Target, ferrous iron transport protein A from Bacillota: MVEGRMRTGTPPGTRSLARMKPGEKGEVISLEAPDHAGYRRLFALGLVPGATVTLLQRFPTYVFTAGRTTIAVDAGMAEGIWVAVRPSRNRSPQSRA

Starting design, a 73-residue minibinder: GGIFAIPSEEEFEELLKLVKKNKKKIKRKAKKKSKKEQKYARKFFKKLDKGELKYSPNAQAGLLTVLSLLFQD

Computed backbone of the complex, before any changes:
Amino acid sequence: MVEGRMRTGTPPGTRSLARMKPGEKGEVISLEAPDHAGYRRLFALGLVPGATVTLLQRFPTYVFTAGRTTIAVDAGMAEGIWVAVRPSRNRSPQSRA
Amino acid sequence: GGIFAIPSEEEFEELLKLVKKNKKKIKRKAKKKSKKEQKYARKFFKKLDKGELKYSPNAQAGLLTVLSLLFQD
């Protein structure tokens, strides 16, 4: 049995959209539905696995872009959106001077 | 909760008109929220009244945030 979703087959830097920092970008991995109707609407807006997202704000509501669309969701919905967050300036020790 | 979206600049302008028309109602709903949320809404409407809201990521975030107040409670 696989013991955790972060151990195998999950790209490094995968986090819930709710735990992204403003300005961070990533690729949608999956959507876990606490509200099935809500996630169907997100799919219709283009929020599908493989879509690129950028988080704009966390408070007072979660706002992010997906393609050319800007989307706002509550925290519960944001928690269920899993994103492989792109590395930026956080590099491995192999780049030391 | 609700899901709100701005797929284009045209939709941004239409939603901005909706927010302008409902300014009093939105401000009334915001008073039931935390002090931080009230401050956020005041900053948004200050920019709106000055005509400083252009189609930008920050303006889109502000617009969607205050729209969500219309549909809460």
């Amino acid at each position: 049995m696989v013991e955790g979703r972060m151990r195998t087959g999950t790209p490094p830097g995968t986090r819930s959209l709710a735990r992204m920092k403003p300005g961070e970008k990533g690729e949608v991995i999956s959507l876990e539905a606490p509200d099935h109707a809500g996630y169907r609407r997100l799919f219709a807006l283009g929020l599908v696995p493989g879509a690129t997202v950028t988080l704009l704000q966390r408070f007072p509501t979660y706002v992010f872009t997906a393609g050319r669309t800007t989307i706002a969701v509550d925290a519960g919905m944001a928690e269920g959106i899993w994103v492989a967050v792109r590395p930026s300036r956080n590099r491995s020790p192999q780049s030391r001077a | 909760g609700g899901i709100f979206a701005i797929p284009s600049e045209e939709e941004f302008e239409e939603l901005l008109k909706l927010v302008k028309k409902n300014k009093k109602k939105i401000k009334r709903k915001a008073k039931k929220k935390s002090k931080k949320e009230q401050k956020y809404a005041r900053k948004f409407f200050k920019k709106l009244d000055k005509g400083e809201l252009k189609y930008s990521p920050n303006a889109q975030a502000g617009l969607l945030t205050v729209l969500s107040l219309l549909f809460q409670d």

The site ran from a helical patch on the target (G38, R41, L42, L45) across its strands (Q57, V63, T70 to V73) to a loop (F59 to T61). The binder's first strand paired with target T70 and A72, while its second and third helices covered the loop and sheet. All structures and binding outcomes here were computed, and none was tested experimentally.

## Variant 1: A5G, I6V, L64I

Binder A5 rested on target L45, I6 paired with the backbone of target T70, and L64 lay across target T70, I71 and A72. The variant ranked far worse than the start and had no reliable pose. Isoleucine branches close to the backbone and may have fitted poorly at 64, though the strand substitutions could also have contributed.

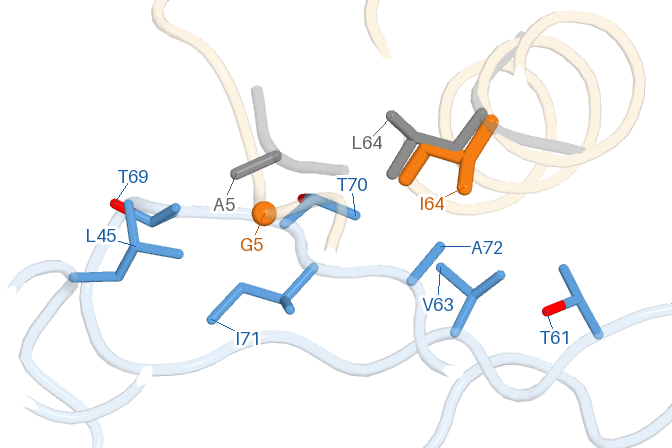
L64I and A5G overlaid on the earlier pose near target L45 and T70 to A72, with old side chains gray, new ones orange and target residues blue. Here and below, any dashes link polar atoms that lie close in one sampled model; the description keeps to bonds found in a majority of the models.

## Variant 2: I3V, E37T, L67V

Binder I3 sat against target G38, R41, L42 and V73, and E37 against target F59 and P60; L67 had no lasting contact. This combination outperformed the start in silico and became the best design so far. V3 exchanged target V73 for M77 and kept its backbone hydrogen bond to R41. T37 retained only target P60, V67 stayed clear, and binder G1 lost its bond to target D74. The smaller valine may have suited the helical patch, but no substitution was isolated.

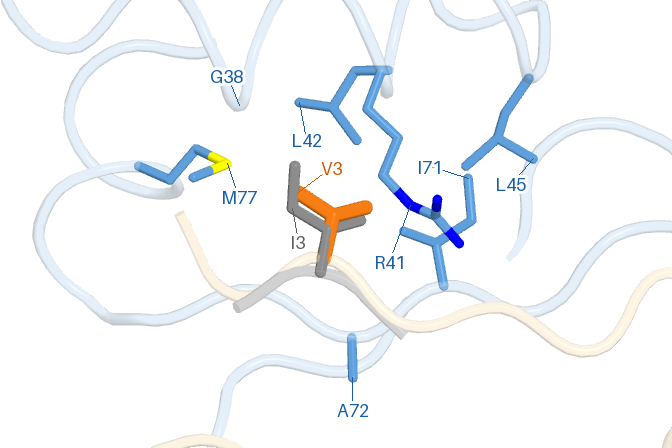
I3V beside target G38, R41, L42 and M77.

## Variant 3: A5T, L64I

Binder A5, on target L45, and L64, on target T70 to A72, both became beta-branched residues. The pair was expected to hurt badly, and no dependable complex emerged. Either branch could have crowded the interface, although L64I was shared with variant 1.

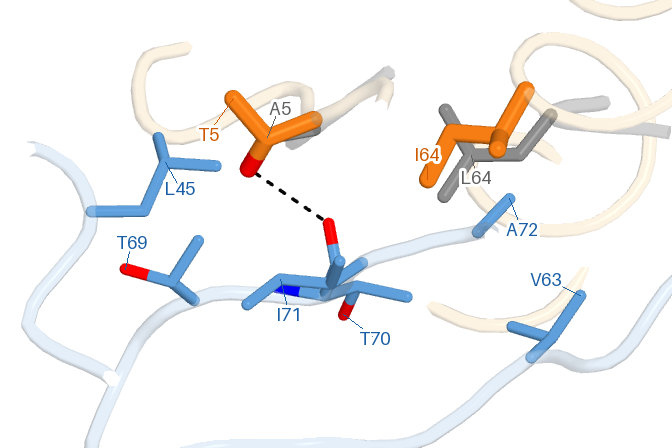
L64I and A5T near target L45 and T70 to A72.

## Variant 4: F4Y, T65A

Binder F4 paired with target A72 through its backbone, while T65 hydrogen-bonded to target Q57 and touched P60 and T61. The result was a much poorer predicted binder whose placement was uncertain. Alanine lacks threonine's hydroxyl, so losing the bond to target Q57 was a plausible cause, with tyrosine's effect unresolved.

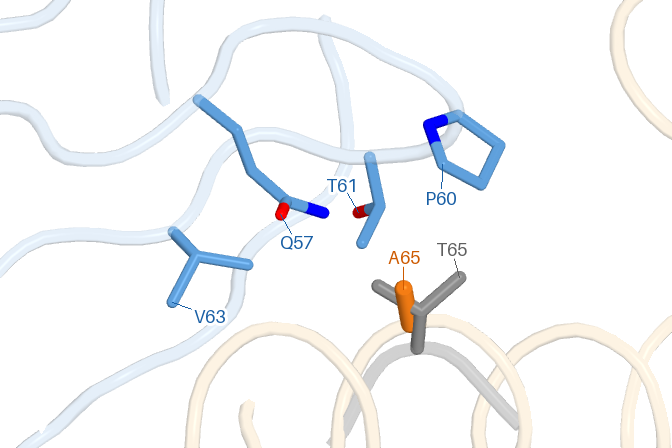
T65A next to target Q57, P60 and T61.

## Variant 5: G2F, F4N, K36L

Binder G2 grazed target A72 to D74 and M77, F4 paired with target A72, and K36 leaned on target F59. Against the best design so far, this ranked far worse. No trustworthy pose remained to explain why, but asparagine favors strands less than phenylalanine and may have loosened the pairing.

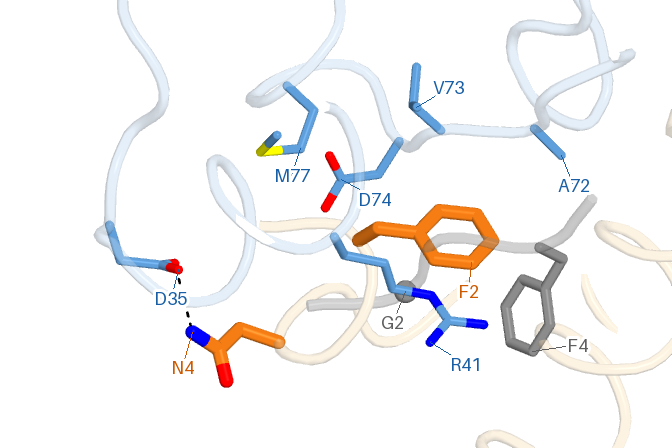
G2F and F4N near target A72 to D74 and M77.

## Variant 6: P7I, T65I

Binder P7 only brushed target R68 and T69, whereas binder T65 bonded to target Q57. The variant was expected to be a much weaker binder and could not be placed reliably. Isoleucine keeps threonine's branching without its hydroxyl, which again suggested a polar requirement at 65, though removing the proline may also have mattered.

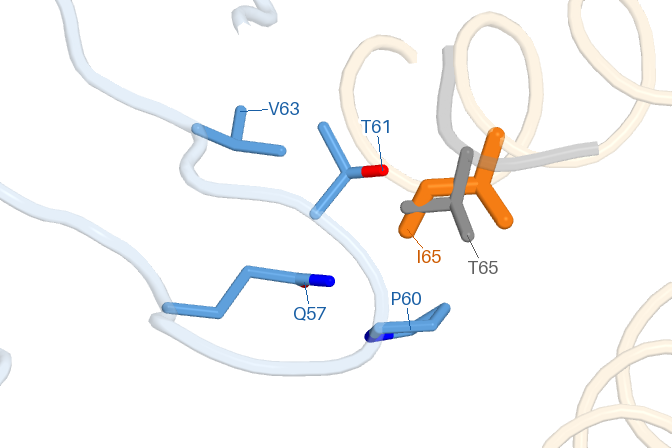
T65I among target Q57, P60, T61 and V63.

## Variant 7: A61V, L64F

Binder A61 contacted target V63, and L64 covered target T70 to A72. Enlarging both was expected to hurt severely, and the binding mode became uncertain. The added bulk may have held the third helix away from the sheet.

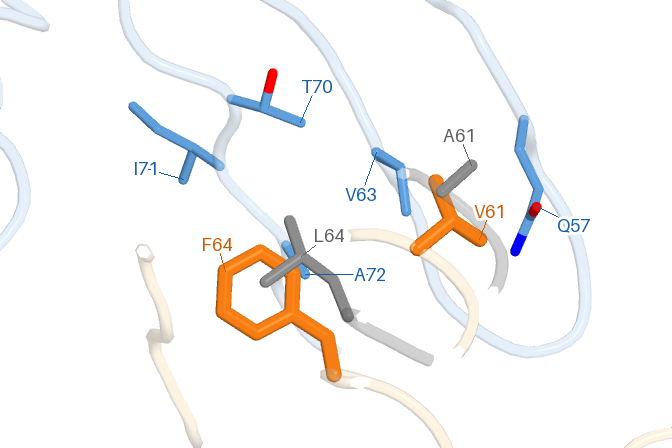
L64F and A61V facing target V63 and T70 to A72.

## Variant 8: L64E, Q72H

Binder L64 packed against target T70 to A72, while binder Q72 had no persistent partner. The variant underperformed heavily in silico and yielded no credible pose. Burying a charged glutamate on this largely nonpolar surface was probably costly.

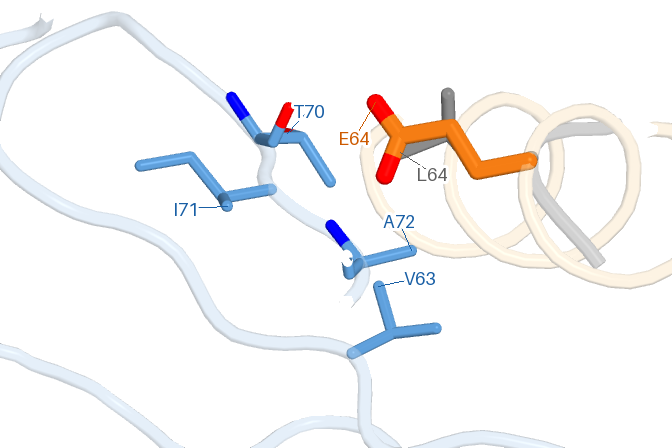
L64E overlaid on the earlier pose beside target V63 and T70 to A72.

## Variant 9: L64A, Q72E

The same binder positions changed, L64 on the target's sheet and Q72 without a regular contact. This variant ranked far worse than the best design so far. A64 only just reached target A72, and E72 found no partner. Alanine probably left empty the space that leucine had filled.

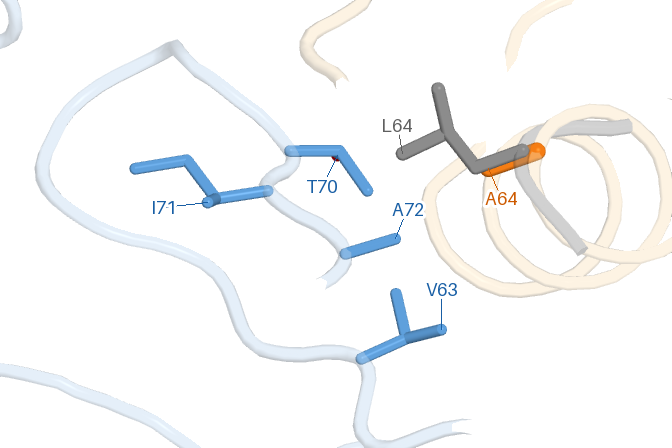
L64A opposite target V63 and T70 to A72.

## Variant 10: L64F, T65V

Binder L64 lay on target T70 to A72, and its neighbor T65 bonded to target Q57. Replacing both gave a far poorer predicted binder with no well-defined pose. An oversized ring, a missing hydroxyl or both could have been responsible.

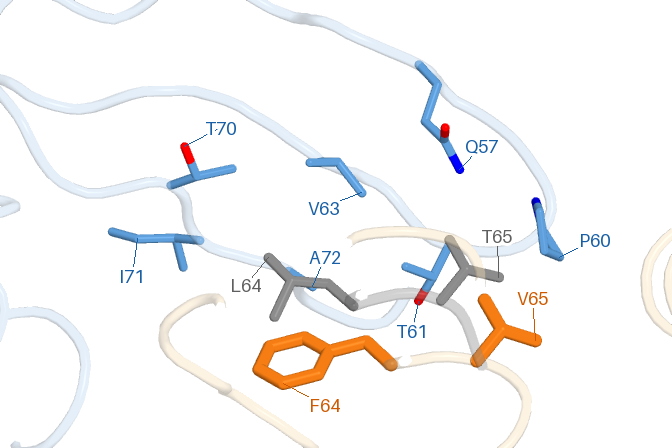
L64F and T65V near target Q57, P60 and T70 to A72.

## Variant 11: K36R, Q72F

Binder K36 rested on target F59, and Q72 had no consistent contact. The variant was expected to be a weaker binder than the best design so far. R36 stayed on target F59, and F72 reached target V73 and D74. Binder G2 gained backbone bonds to target D74 and A5 met target I71, while V3 left target G38. These mostly added contacts did not explain the decline.

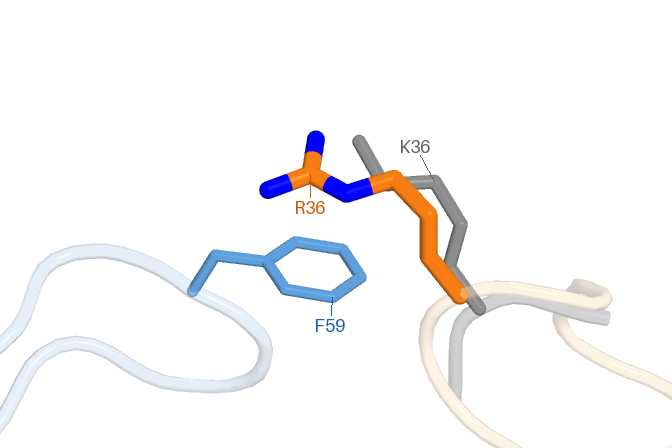
K36R against target F59.

## Variant 12: T65V, S68R

Binder T65 bonded to target Q57 and touched P60 and T61, and S68 skimmed target T61. Together the substitutions were expected to hurt greatly. V65 kept only target P60, while R68 packed against and hydrogen-bonded to target T61. Valine is nearly threonine's shape, so the missing hydroxyl was a likely cause, consistent with every other replacement at 65.

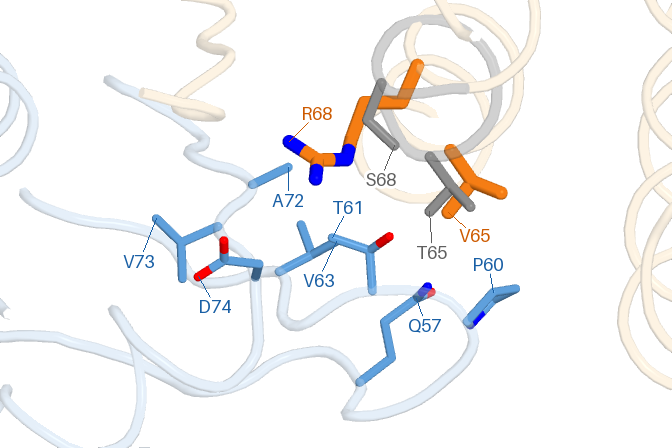
T65V and S68R near target Q57, P60 and T61.

## Variant 13: G1K, I6V

Binder G1 lightly touched target D35, G38 and M77, and I6 paired with target T70. In silico, the variant underperformed by a wide margin. K1 made no stable contact, and V6 kept the backbone bond. The contacts explained little, although I6V had also appeared in variant 1, hinting that the larger side chain mattered.

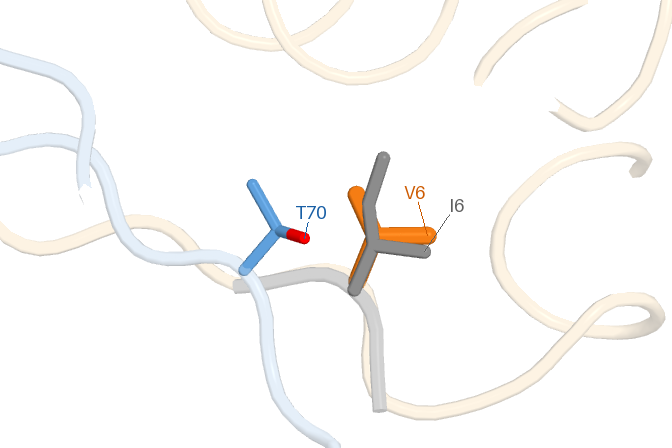
I6V alongside target T70.

## Variant 14: K36R, P57L

Binder K36 lay on target F59, and P57, in the third helix, on target L56. The variant ranked better and became the best design so far, carrying both substitutions forward. R36 and L57 kept the same partners, while binder V3 lost target G38. Since K36R had also been in the lower-ranked variant 11, leucine was the likelier contributor, perhaps by offering target L56 more nonpolar surface.

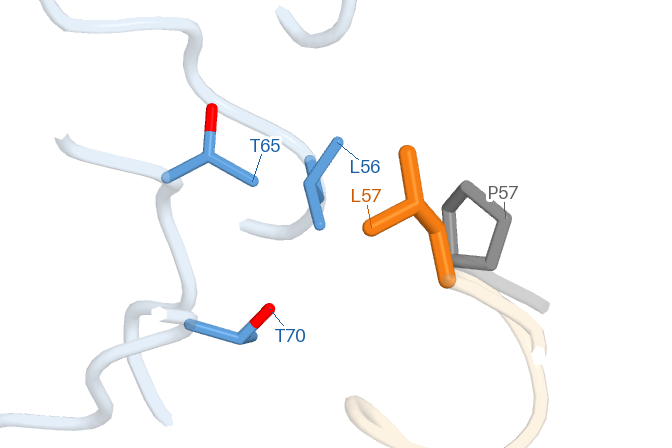
P57L beside target L56.

## Variant 15: A5E, L57H

Binder A5 touched target L45, and the new L57 touched target L56. A much weaker binder was predicted, with no convincing pose. Both substitutions put polar groups against target leucines, probably shedding water without finding a compensating partner.

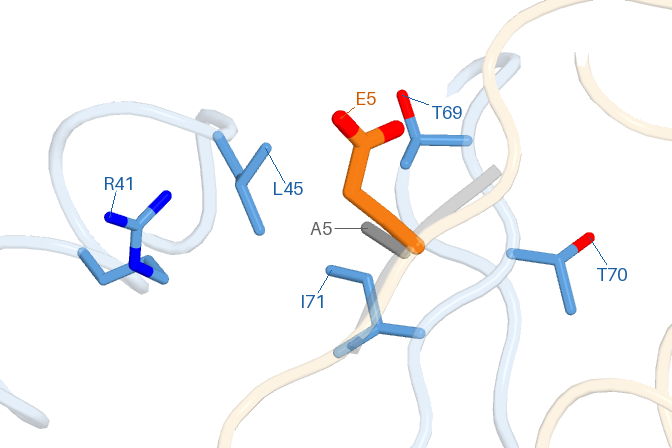
A5E near target R41, L45 and I71.

## Variant 16: G2M, S68M

Binder G2 made glancing contact with target A72 to D74, as did S68 with target T61. The double methionine variant was a better predicted binder and became the best design so far. M2 formed backbone hydrogen bonds to target D74, and M68 spread across target T61, V73 and D74. Binder G1 also bonded to target D35, V3 gained target M77, and A5 gained target I71. The flexible M68 may have filled space that serine left open while M2 extended the strand pairing, but their effects were not separated.

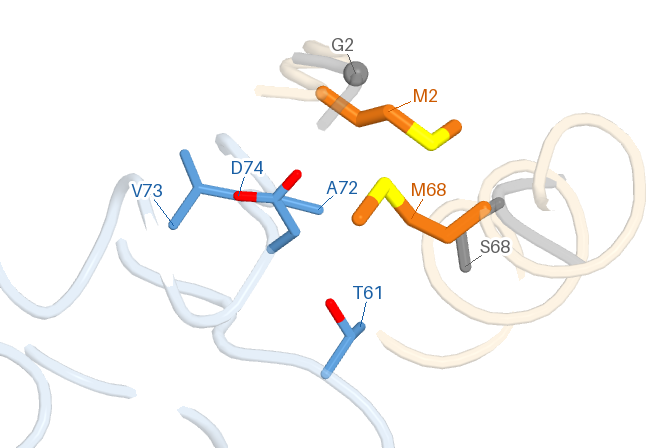
G2M and S68M around target T61, V73 and D74.

## Variant 17: F4V, A5G, Q60K

Binder F4 paired with target A72, A5 packed against target L45 and I71, and Q60 hydrogen-bonded to target T70. The variant ranked about level with the best design so far and was not carried forward. V4 preserved the pairing, G5 made only faint contacts, K60 touched target T70 without the bond, and binder M68 gained target A72. The ring, methyl group and hydrogen bond thus seemed dispensable in this setting, unless gains had offset their loss.

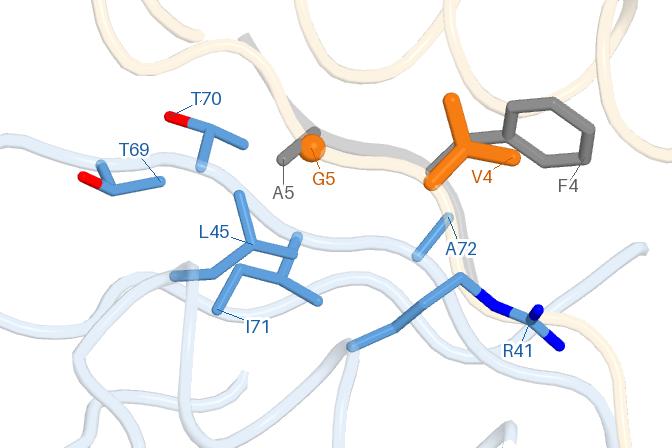
F4V and A5G along target L45 and T70 to A72.

## The resulting design

Variant 16 was the overall best, combining G2M, I3V, K36R, E37T, P57L, L67V and S68M. It ranked far better than the start and had a confidently predicted interface.

Its sequence: GMVFAIPSEEEFEELLKLVKKNKKKIKRKAKKKSKRTQKYARKFFKKLDKGELKYSLNAQAGLLTVVMLLFQD

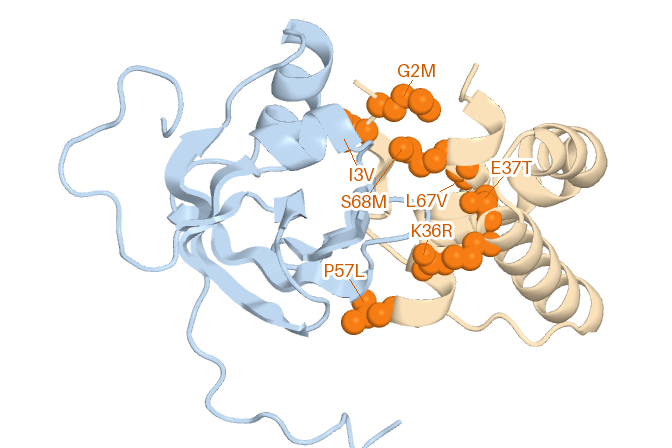
The whole final complex, with the target pale blue, the binder pale orange and side chains that differ from the start as orange spheres.

## What the predictions favored

The predictions favored a binder strand pairing with target T70, A72 and D74 through positions 6, 4 and 2. Valine at binder position 3 suited the patch around target R41 and L42, and small residues were tolerated at 5, opposite target L45. Variants with threonine or glutamate at 5, or valine at 6, fared badly.

On the third helix, the predictions favored leucine at 64 over target T70 to A72, and threonine at 65 with its hydroxyl bonded to target Q57. Every variant replacing either ranked far worse, though each carried other substitutions too. Around them, the best design placed nonpolar side chains: alanine at 61 on target V63, leucine at 57 on target L56, and methionine at 68 by target T61 and V73. Binder R36, T37 and Y40 covered target F59, P60 and Q57.

The main changes to avoid, by these predictions, were reshaping or charging binder position 64, removing the hydroxyl at 65, and setting polar side chains against target L45 and L56.